The starting design is an antibody Fv that has no reliably predicted position on its target, a 4Fe-4S binding protein from Slackia. All structures and effects of edits described here are computed, not measured.

Target sequence: MKTRRYAINAAACRGCGACAKACPRKAIKIDMGNAQINYDLCDTCGSCAAACKLRAISLKHGIWLN

Starting design: VH: EVQLVQSGAEVKKPGSSVKVSCKASGGSFRNIPISWVRQAPGQGLEWMGGILPVLGATNYAQKFQGRVTITADESTSTAYMELSSLRSEDTAVYYCARRGSEHNYSIIWGQGTLVTVSS VL: NFMLTQPHSVSESPGKTVTISCTRSSGDIETYYVYWYQQRPGSAPTTVIYRDNERPSGVPDRFSGSIDSSSNSASLTISGLKTEDEADYYCQSSDDGPFTMVFGGGTKLTVL

Predicted starting complex, target first:
Amino acid sequence: MKTRRYAINAAACRGCGACAKACPRKAIKIDMGNAQINYDLCDTCGSCAAACKLRAISLKHGIWLN
Amino acid sequence: EVQLVQSGAEVKKPGSSVKVSCKASGGSFRNIPISWVRQAPGQGLEWMGGILPVLGATNYAQKFQGRVTITADESTSTAYMELSSLRSEDTAVYYCARRGSEHNYSIIWGQGTLVTVSS
Amino acid sequence: NFMLTQPHSVSESPGKTVTISCTRSSGDIETYYVYWYQQRPGSAPTTVIYRDNERPSGVPDRFSGSIDSSSNSASLTISGLKTEDEADYYCQSSDDGPFTMVFGGGTKLTVL
Repeated sequence: MKTRRYAINAAACRGCGACAKACPRKAIKIDMGNAQINYDLCDTCGSCAAACKLRAISLKHGIWLN
Repeated sequence: EVQLVQSGAEVKKPGSSVKVSCKASGGSFRNIPISWVRQAPGQGLEWMGGILPVLGATNYAQKFQGRVTITADESTSTAYMELSSLRSEDTAVYYCARRGSEHNYSIIWGQGTLVTVSS
Repeated sequence: NFMLTQPHSVSESPGKTVTISCTRSSGDIETYYVYWYQQRPGSAPTTVIYRDNERPSGVPDRFSGSIDSSSNSASLTISGLKTEDEADYYCQSSDDGPFTMVFGGGTKLTVL
């Protein structure tokens, strides 16, 4: 159970791949021109948000089972 | 379980326009992108463009920029593709495609719409 | 701007195994998910592999997908070939940009 995770705003994402290249867990791939996070692999490190120049990736608070 | 049902075949003259519909049923519509793909006789698959219905945000392949318009109507769960200034080279089967749901990343295809452009 | 290159045709006998390659000309293949579509004559494409290596419900486990980063390619492998597997097969990946689909040129599989 997680209380936070990074999420990608599909409307802001341009599919550039910078987040995928920055992810040390290789948890992000581009699918139909948008980035998608595999939450089974993601360790919530934030490297993706730091790499996204369009600020399409942000930390979300909630209750997540994965 | 999502099904994509497209409008029927059309015969068009050069210089005219065609508008093909794609109705989604059995799942959500507004937050799932829909792409349009065509296939000329004996040829491969060619992406034309796509739309995110909730925002109306579109992206078109450069080859079709200026001739294609993709729209979506949330109230009827229907996407449309309109291709203008038709030529004989636009004779093809036109498909809509999208993923199955928010949780099903497999791609579901419409049955295809044959558009024939001839004089 | 990239291409996905597939062999134009492959053939193999019933019961054998065939592998269809899909090579990406630029950008890393592992950055973008790969899909595989089967298309029989006169029919719409249907998905046989999504997200590199996942099978939709109803697709037999003799269909498998894989990624080889060293050759920058994806592969569709069909084992235990059946005559009904005779079809055209397309790989598909993404470009930078929303909603994009980039298709390989397609491969005609003949089961002899």

Binder residues are marked HC (heavy chain) or LC (light chain), and numbering runs sequentially along each chain.

## Variant 1: LC 33, 96 and 98

LC Y33W, D96N and P98V together give a poorer predicted binder than the starting design. The edits enlarge an aromatic ring in CDR-L1 and remove a charge and a proline from CDR-L3. Neither design has a dependable placement, so contacts cannot explain the decline. The starting design remains the parent, the best design so far.

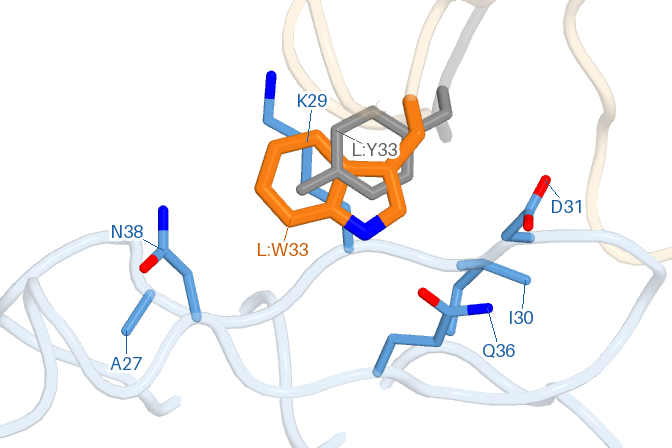
LC Y33W is shown near target Lys29, Ile30 and Asp31, with the old side chain gray, the new one orange and target residues blue. The close-ups each come from a single predicted structure, whose polar contacts are dashed; the discussion ignores those that don't recur across predictions.

## Variant 2: HC 107 and LC 98

With HC I107M and LC P98D, the variant underperforms in silico. CDR-H3 trades a branched side chain for a flexible one, and CDR-L3 trades proline for an acid. The placement stays too uncertain to suggest a cause, and both edits are dropped.

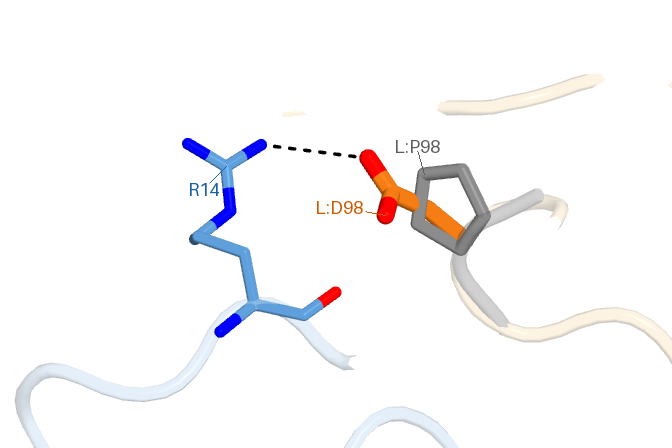
LC P98D appears beside target Arg14, with the old binder laid onto the new pose.

## Variant 3: HC 105

HC Y105D alone makes a poorer predicted binder. A large CDR-H3 aromatic gives way to a short carboxylate, but there is still no trustworthy interface from which to read the loss. The parent keeps its tyrosine.

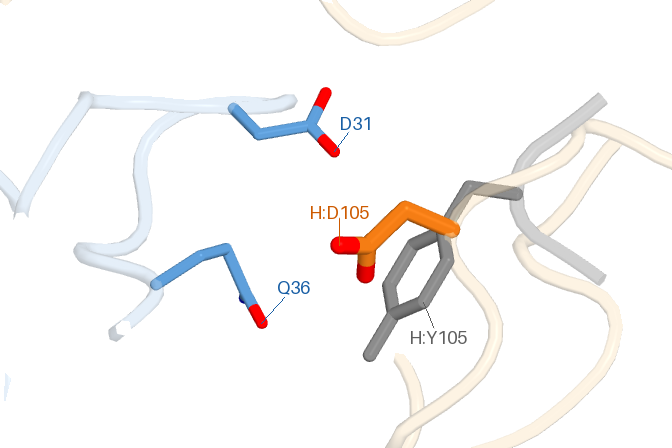
HC Y105D is drawn with target Asp31 and Gln36.

## Variant 4: LC 31, 32 and 54

The combination of LC T31Y, Y32F and E54K far outperforms the parent in silico. The Fv now takes a defined position, with CDR-L1 along the target strand that runs from Lys29 to Asp31. LC Tyr31 rests against Ala20 and Lys21 of a target helix, while its main chain hydrogen-bonds to that of target Ile30. LC Phe32, lacking the former hydroxyl, lies against the same isoleucine.

The two rings plausibly cover nonpolar surface around the backbone pairing, whereas LC Lys54 in CDR-L2 makes no lasting contact. This points toward CDR-L1, although no edit is tested alone. All three pass into the new parent.

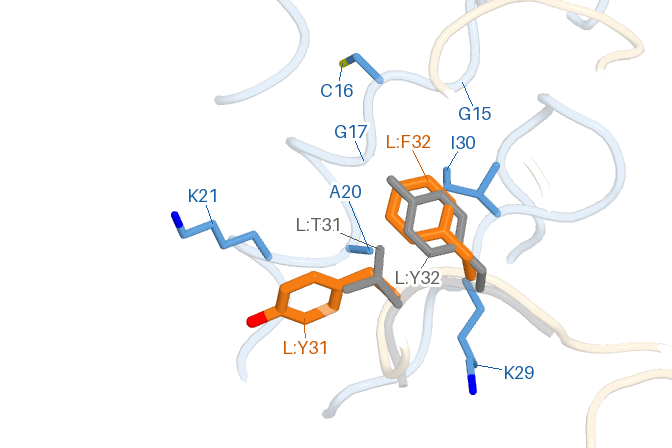
LC T31Y and Y32F are shown among target residues including Ala20, Lys21 and Ile30.

## Variant 5: LC 31 and 52

LC Y31E with D52Q yields a much poorer predicted binder. In the parent, LC Tyr31 covers the target helix and LC Asp52 forms a salt bridge with target Lys29. The variant gives up both the ring and that charge pair, and its placement becomes uncertain. Either loss could be responsible, and neither edit is kept.

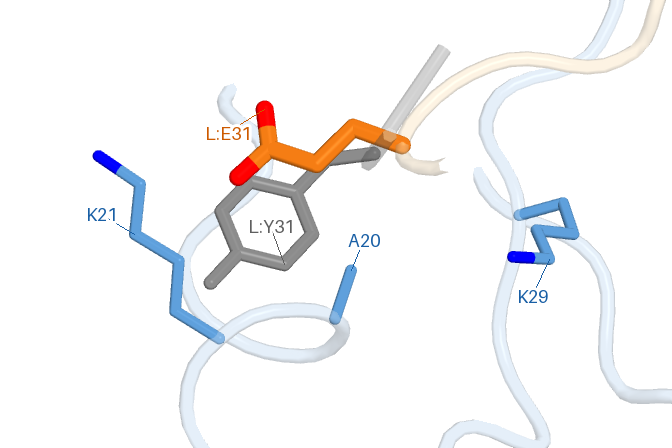
LC Y31E is drawn with target Ala20, Lys21 and Lys29.

## Variant 6: LC 30

LC E30W underperforms the parent in silico. Tryptophan keeps the glutamate's backbone hydrogen bond to target Lys29 and adds packing against target Lys26 and Lys29. Elsewhere, however, LC Gln92 parts from target Met32, and LC Asp96 from target Cys16. The bulky ring may shift CDR-L3, or an acid may simply suit this lysine-rich patch better. Glutamate stays.

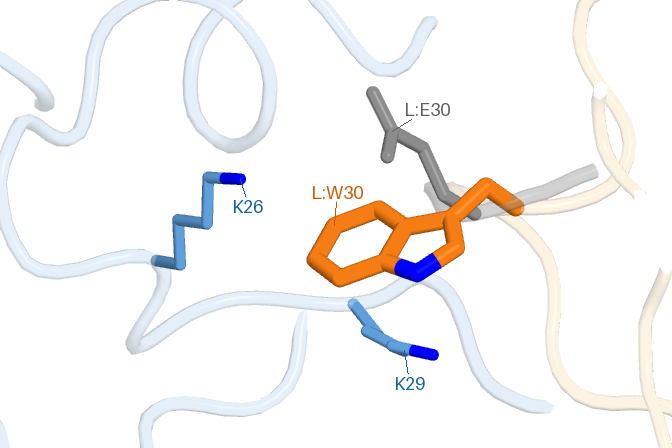
LC E30W appears alongside target Lys26 and Lys29.

## Variant 7: LC 31

The LC Y31W variant is a poorer predicted binder. Like tyrosine, tryptophan meets target Ala20 and Lys21 and pairs with the backbone of target Ile30, so the contacts do not explain the difference. The larger ring brings no advantage, and tyrosine is retained.

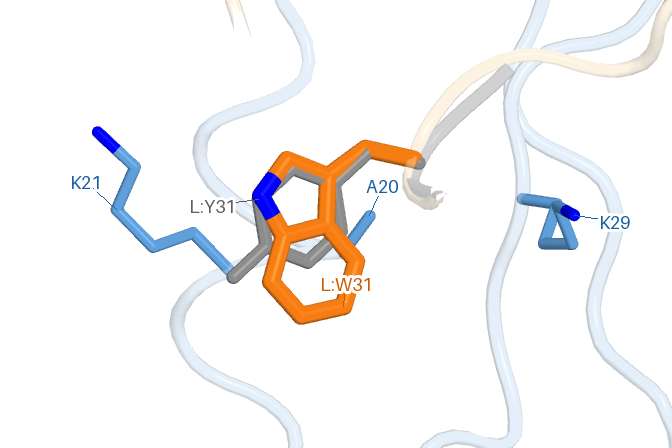
LC Y31W is shown with target Ala20, Lys21 and Lys29.

## Variant 8: LC 33

With LC Y33T, the design underperforms in silico. The parent's tyrosine spans target Lys29 and Asp31 and shares a main-chain hydrogen bond with target Ile30. Threonine keeps that bond and the aspartate contact but no longer reaches the lysine.

HC Ile107 and LC Tyr35 also lose touch with target Met32, and the salt bridge from LC Arg51 to target Asp31 breaks. The ring therefore seems to help seat neighbouring loops, and it stays in the parent.

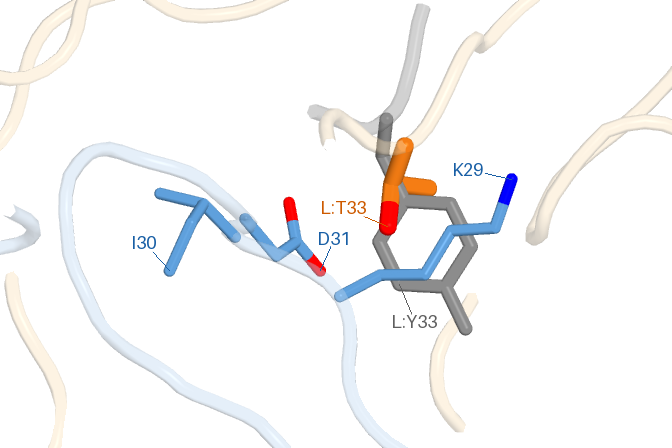
LC Y33T is drawn beside target Lys29, Ile30 and Asp31.

## Variant 9: LC 33 and 96

Pairing LC Y33D with D96R produces a poorer predicted binder. LC Asp33 preserves the tyrosine's contacts and adds a salt bridge to target Lys29, but it also brings negative charge close to target Asp31. Where LC Asp96 leans on target Cys16, arginine only grazes the target loop from Arg14 to Cys16.

HC Tyr105 gains packing and a hydrogen bond with target Gln36, while LC Gln92 leaves target Met32. Repulsion and lost packing may outweigh the new bonds, though the two edits cannot be separated. Both are discarded.

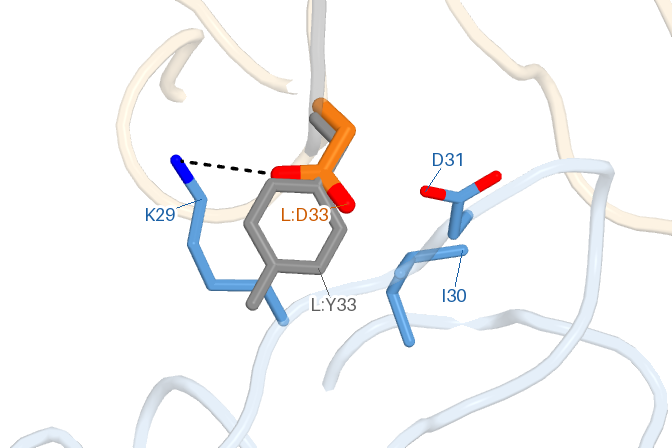
LC Y33D appears with target Lys29, Ile30 and Asp31.

## Variant 10: LC 31 and 33

LC Y31D plus Y33F underperforms by a wide margin in silico. Both parental tyrosines pair with the backbone of target Ile30, whereas the variant has no settled position. Phenylalanine removes only a hydroxyl, so the likelier cause is the acid replacing the ring that covers target Ala20 and Lys21. That inference agrees with variant 5, though neither isolates the acid. The parent stands.

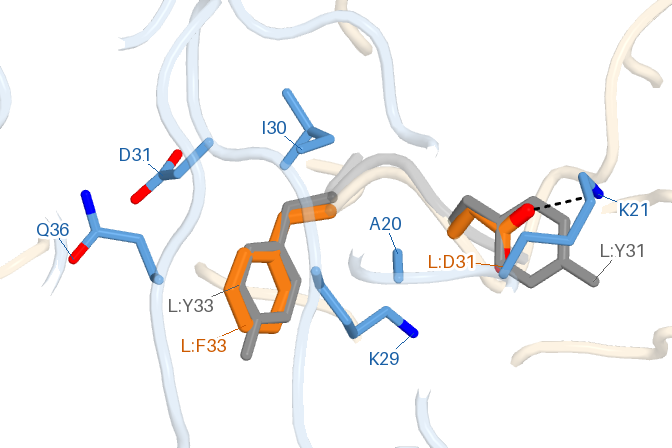
LC Y31D and Y33F are shown with target residues including Ala20, Lys21, Lys29 and Asp31.

## Variant 11: LC 31, 32 and 99

Combining LC Y31D, F32Y and F99P gives a far poorer predicted binder, again without a reliable placement. The ring against the target helix is gone, and a hydroxyl returns to the ring that meets target Ile30. Proline, which lacks an amide hydrogen and constrains the backbone, may also disturb the main-chain hydrogen bond between LC Phe99 and target Met32. Any of the three could contribute, and none is kept.

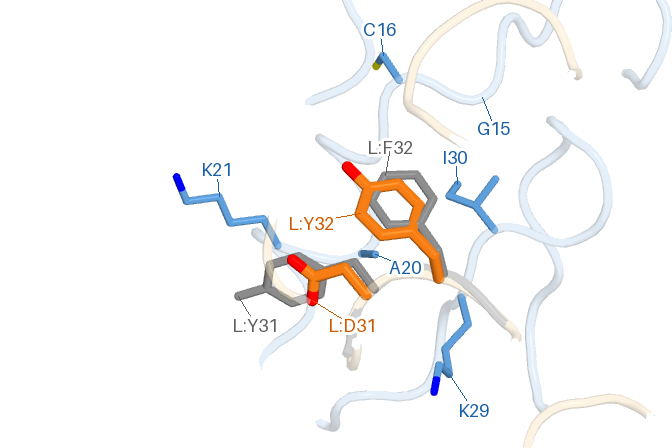
LC Y31D and F32Y are drawn near target Ala20, Lys21 and Ile30, with the variant laid onto the parent's pose.

## Variant 12: LC 101

LC M101L performs about level with the parent in silico. Leucine takes over the methionine's contact with target Met32, as suits a swap between nonpolar residues. That target residue loses its packing with LC Ser94 and its backbone bond with LC Phe99, at no evident net cost. The edit is not carried forward.

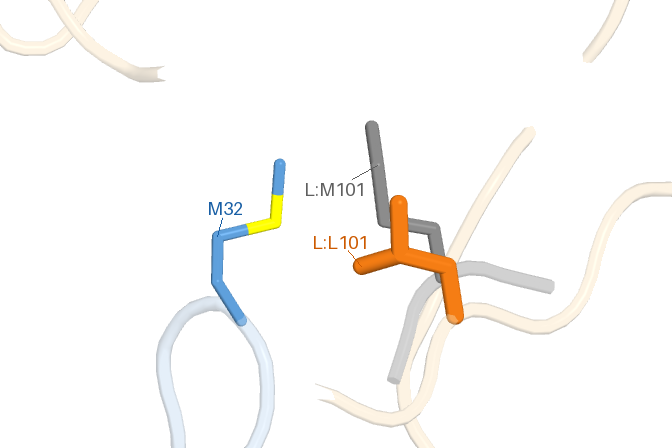
LC M101L is shown beside target Met32.

## Variant 13: LC 100 and 101

Together, LC T100S and M101R make a better predicted binder. Serine, like threonine before it, only brushes target Met32 and Gly33. Arginine lies against target Met32 as methionine does, presumably through the nonpolar stem of its side chain. These similar contacts neither explain the gain nor assign it to one edit. Both enter the new parent.

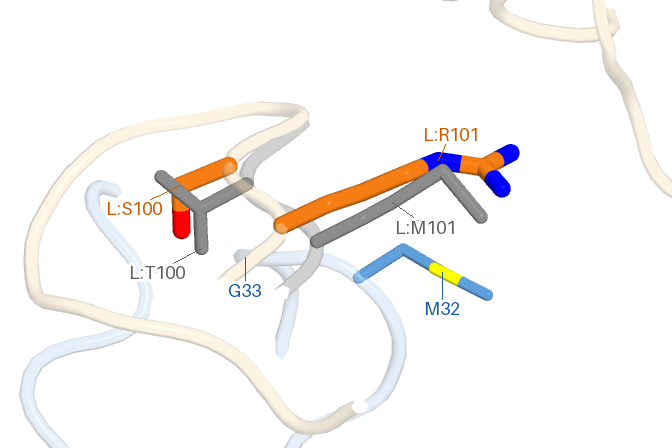
LC T100S and M101R appear with target Met32 and Gly33.

## Variant 14: LC 95

LC D95G outperforms the parent in silico. Aspartate makes only glancing contact with target Gly33, and glycine has no persistent contact of its own. Its neighbour LC Ser94, however, gains a hydrogen bond to the backbone of target Gly33. Glycine's conformational freedom may let CDR-L3 settle into this arrangement. The variant becomes the parent.

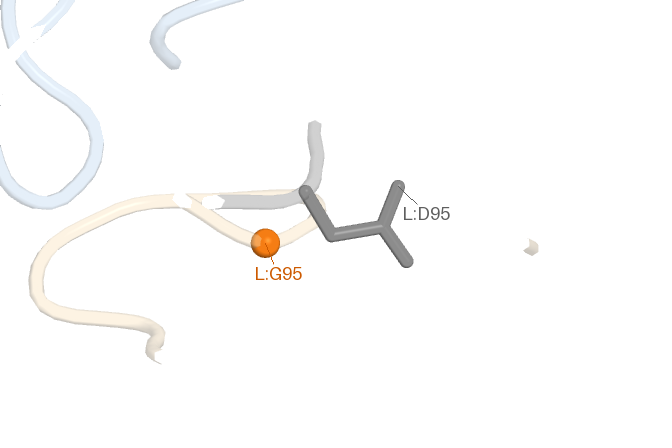
LC D95G is shown with no target residue close enough to draw.

## Variant 15: HC 107 and LC 51

A much poorer predicted binder results from HC I107W with LC R51N. Asparagine loses the arginine's salt bridge to target Asp31 and finds no stable replacement. Tryptophan meets target Met32 as isoleucine does, but LC Tyr35 and Arg101 lose contact with that methionine, which suggests crowding. New packing of LC Ser94 against target Ile30 and Asp31 does not compensate. Either edit may drive the decline, and both are dropped.

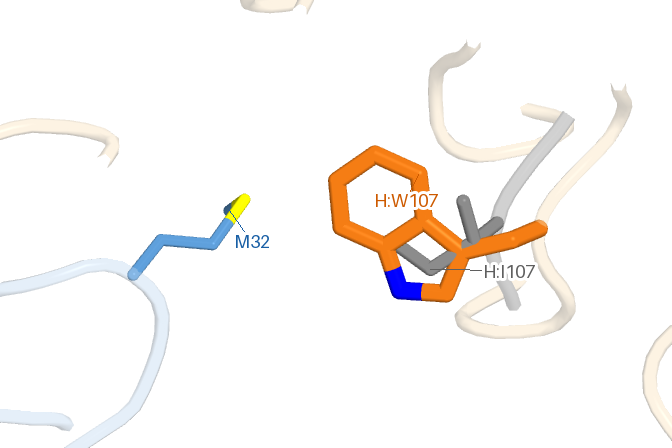
HC I107W is drawn next to target Met32.

## The final design and what the target favors

Variant 14 is the best design overall, carrying LC T31Y, Y32F, E54K, D95G, T100S and M101R. It is a far better predicted binder than the starting design, and its interface is modelled with moderate confidence.

Final design: VH: EVQLVQSGAEVKKPGSSVKVSCKASGGSFRNIPISWVRQAPGQGLEWMGGILPVLGATNYAQKFQGRVTITADESTSTAYMELSSLRSEDTAVYYCARRGSEHNYSIIWGQGTLVTVSS VL: NFMLTQPHSVSESPGKTVTISCTRSSGDIEYFYVYWYQQRPGSAPTTVIYRDNKRPSGVPDRFSGSIDSSSNSASLTISGLKTEDEADYYCQSSGDGPFSRVFGGGTKLTVL

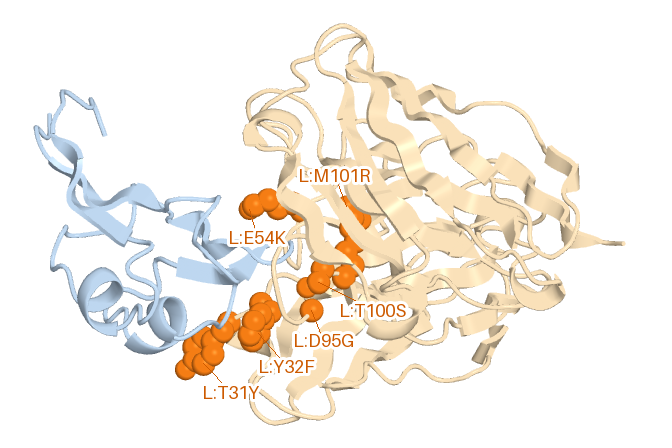
The whole final complex is shown with the target pale blue, the binder pale orange and side chains that differ from the start as orange spheres.

The predictions favor an interface carried mainly by the light chain, with CDR-L1 pairing backbone to backbone with target Ile30. Aromatic rings surround that pairing: LC Tyr31 on target Ala20 and Lys21, LC Phe32 on target Ile30, and LC Tyr33 across target Lys29 and Asp31. Complementary charges flank it, with LC Asp52 and Glu30 by target Lys29 and LC Arg51 at target Asp31, which also hydrogen-bonds to LC Tyr35.

Target Met32 is cradled by HC Ile107 and LC Tyr35, Gln92, Ser94 and Arg101. LC position 101 accepts several side chains with aliphatic length, and arginine is favored when accompanied by LC Ser100. A flexible LC Gly95 suits CDR-L3, which bonds to the target backbone at Arg14, Met32 and Gly33.

The predictions disfavor tryptophan at LC 30 or 31 and threonine at LC 33. On the evidence of combined edits only, they also argue against acids at LC 31 or 33, proline at LC 99, extra bulk at HC 107, and removal of either CDR-L2 salt bridge.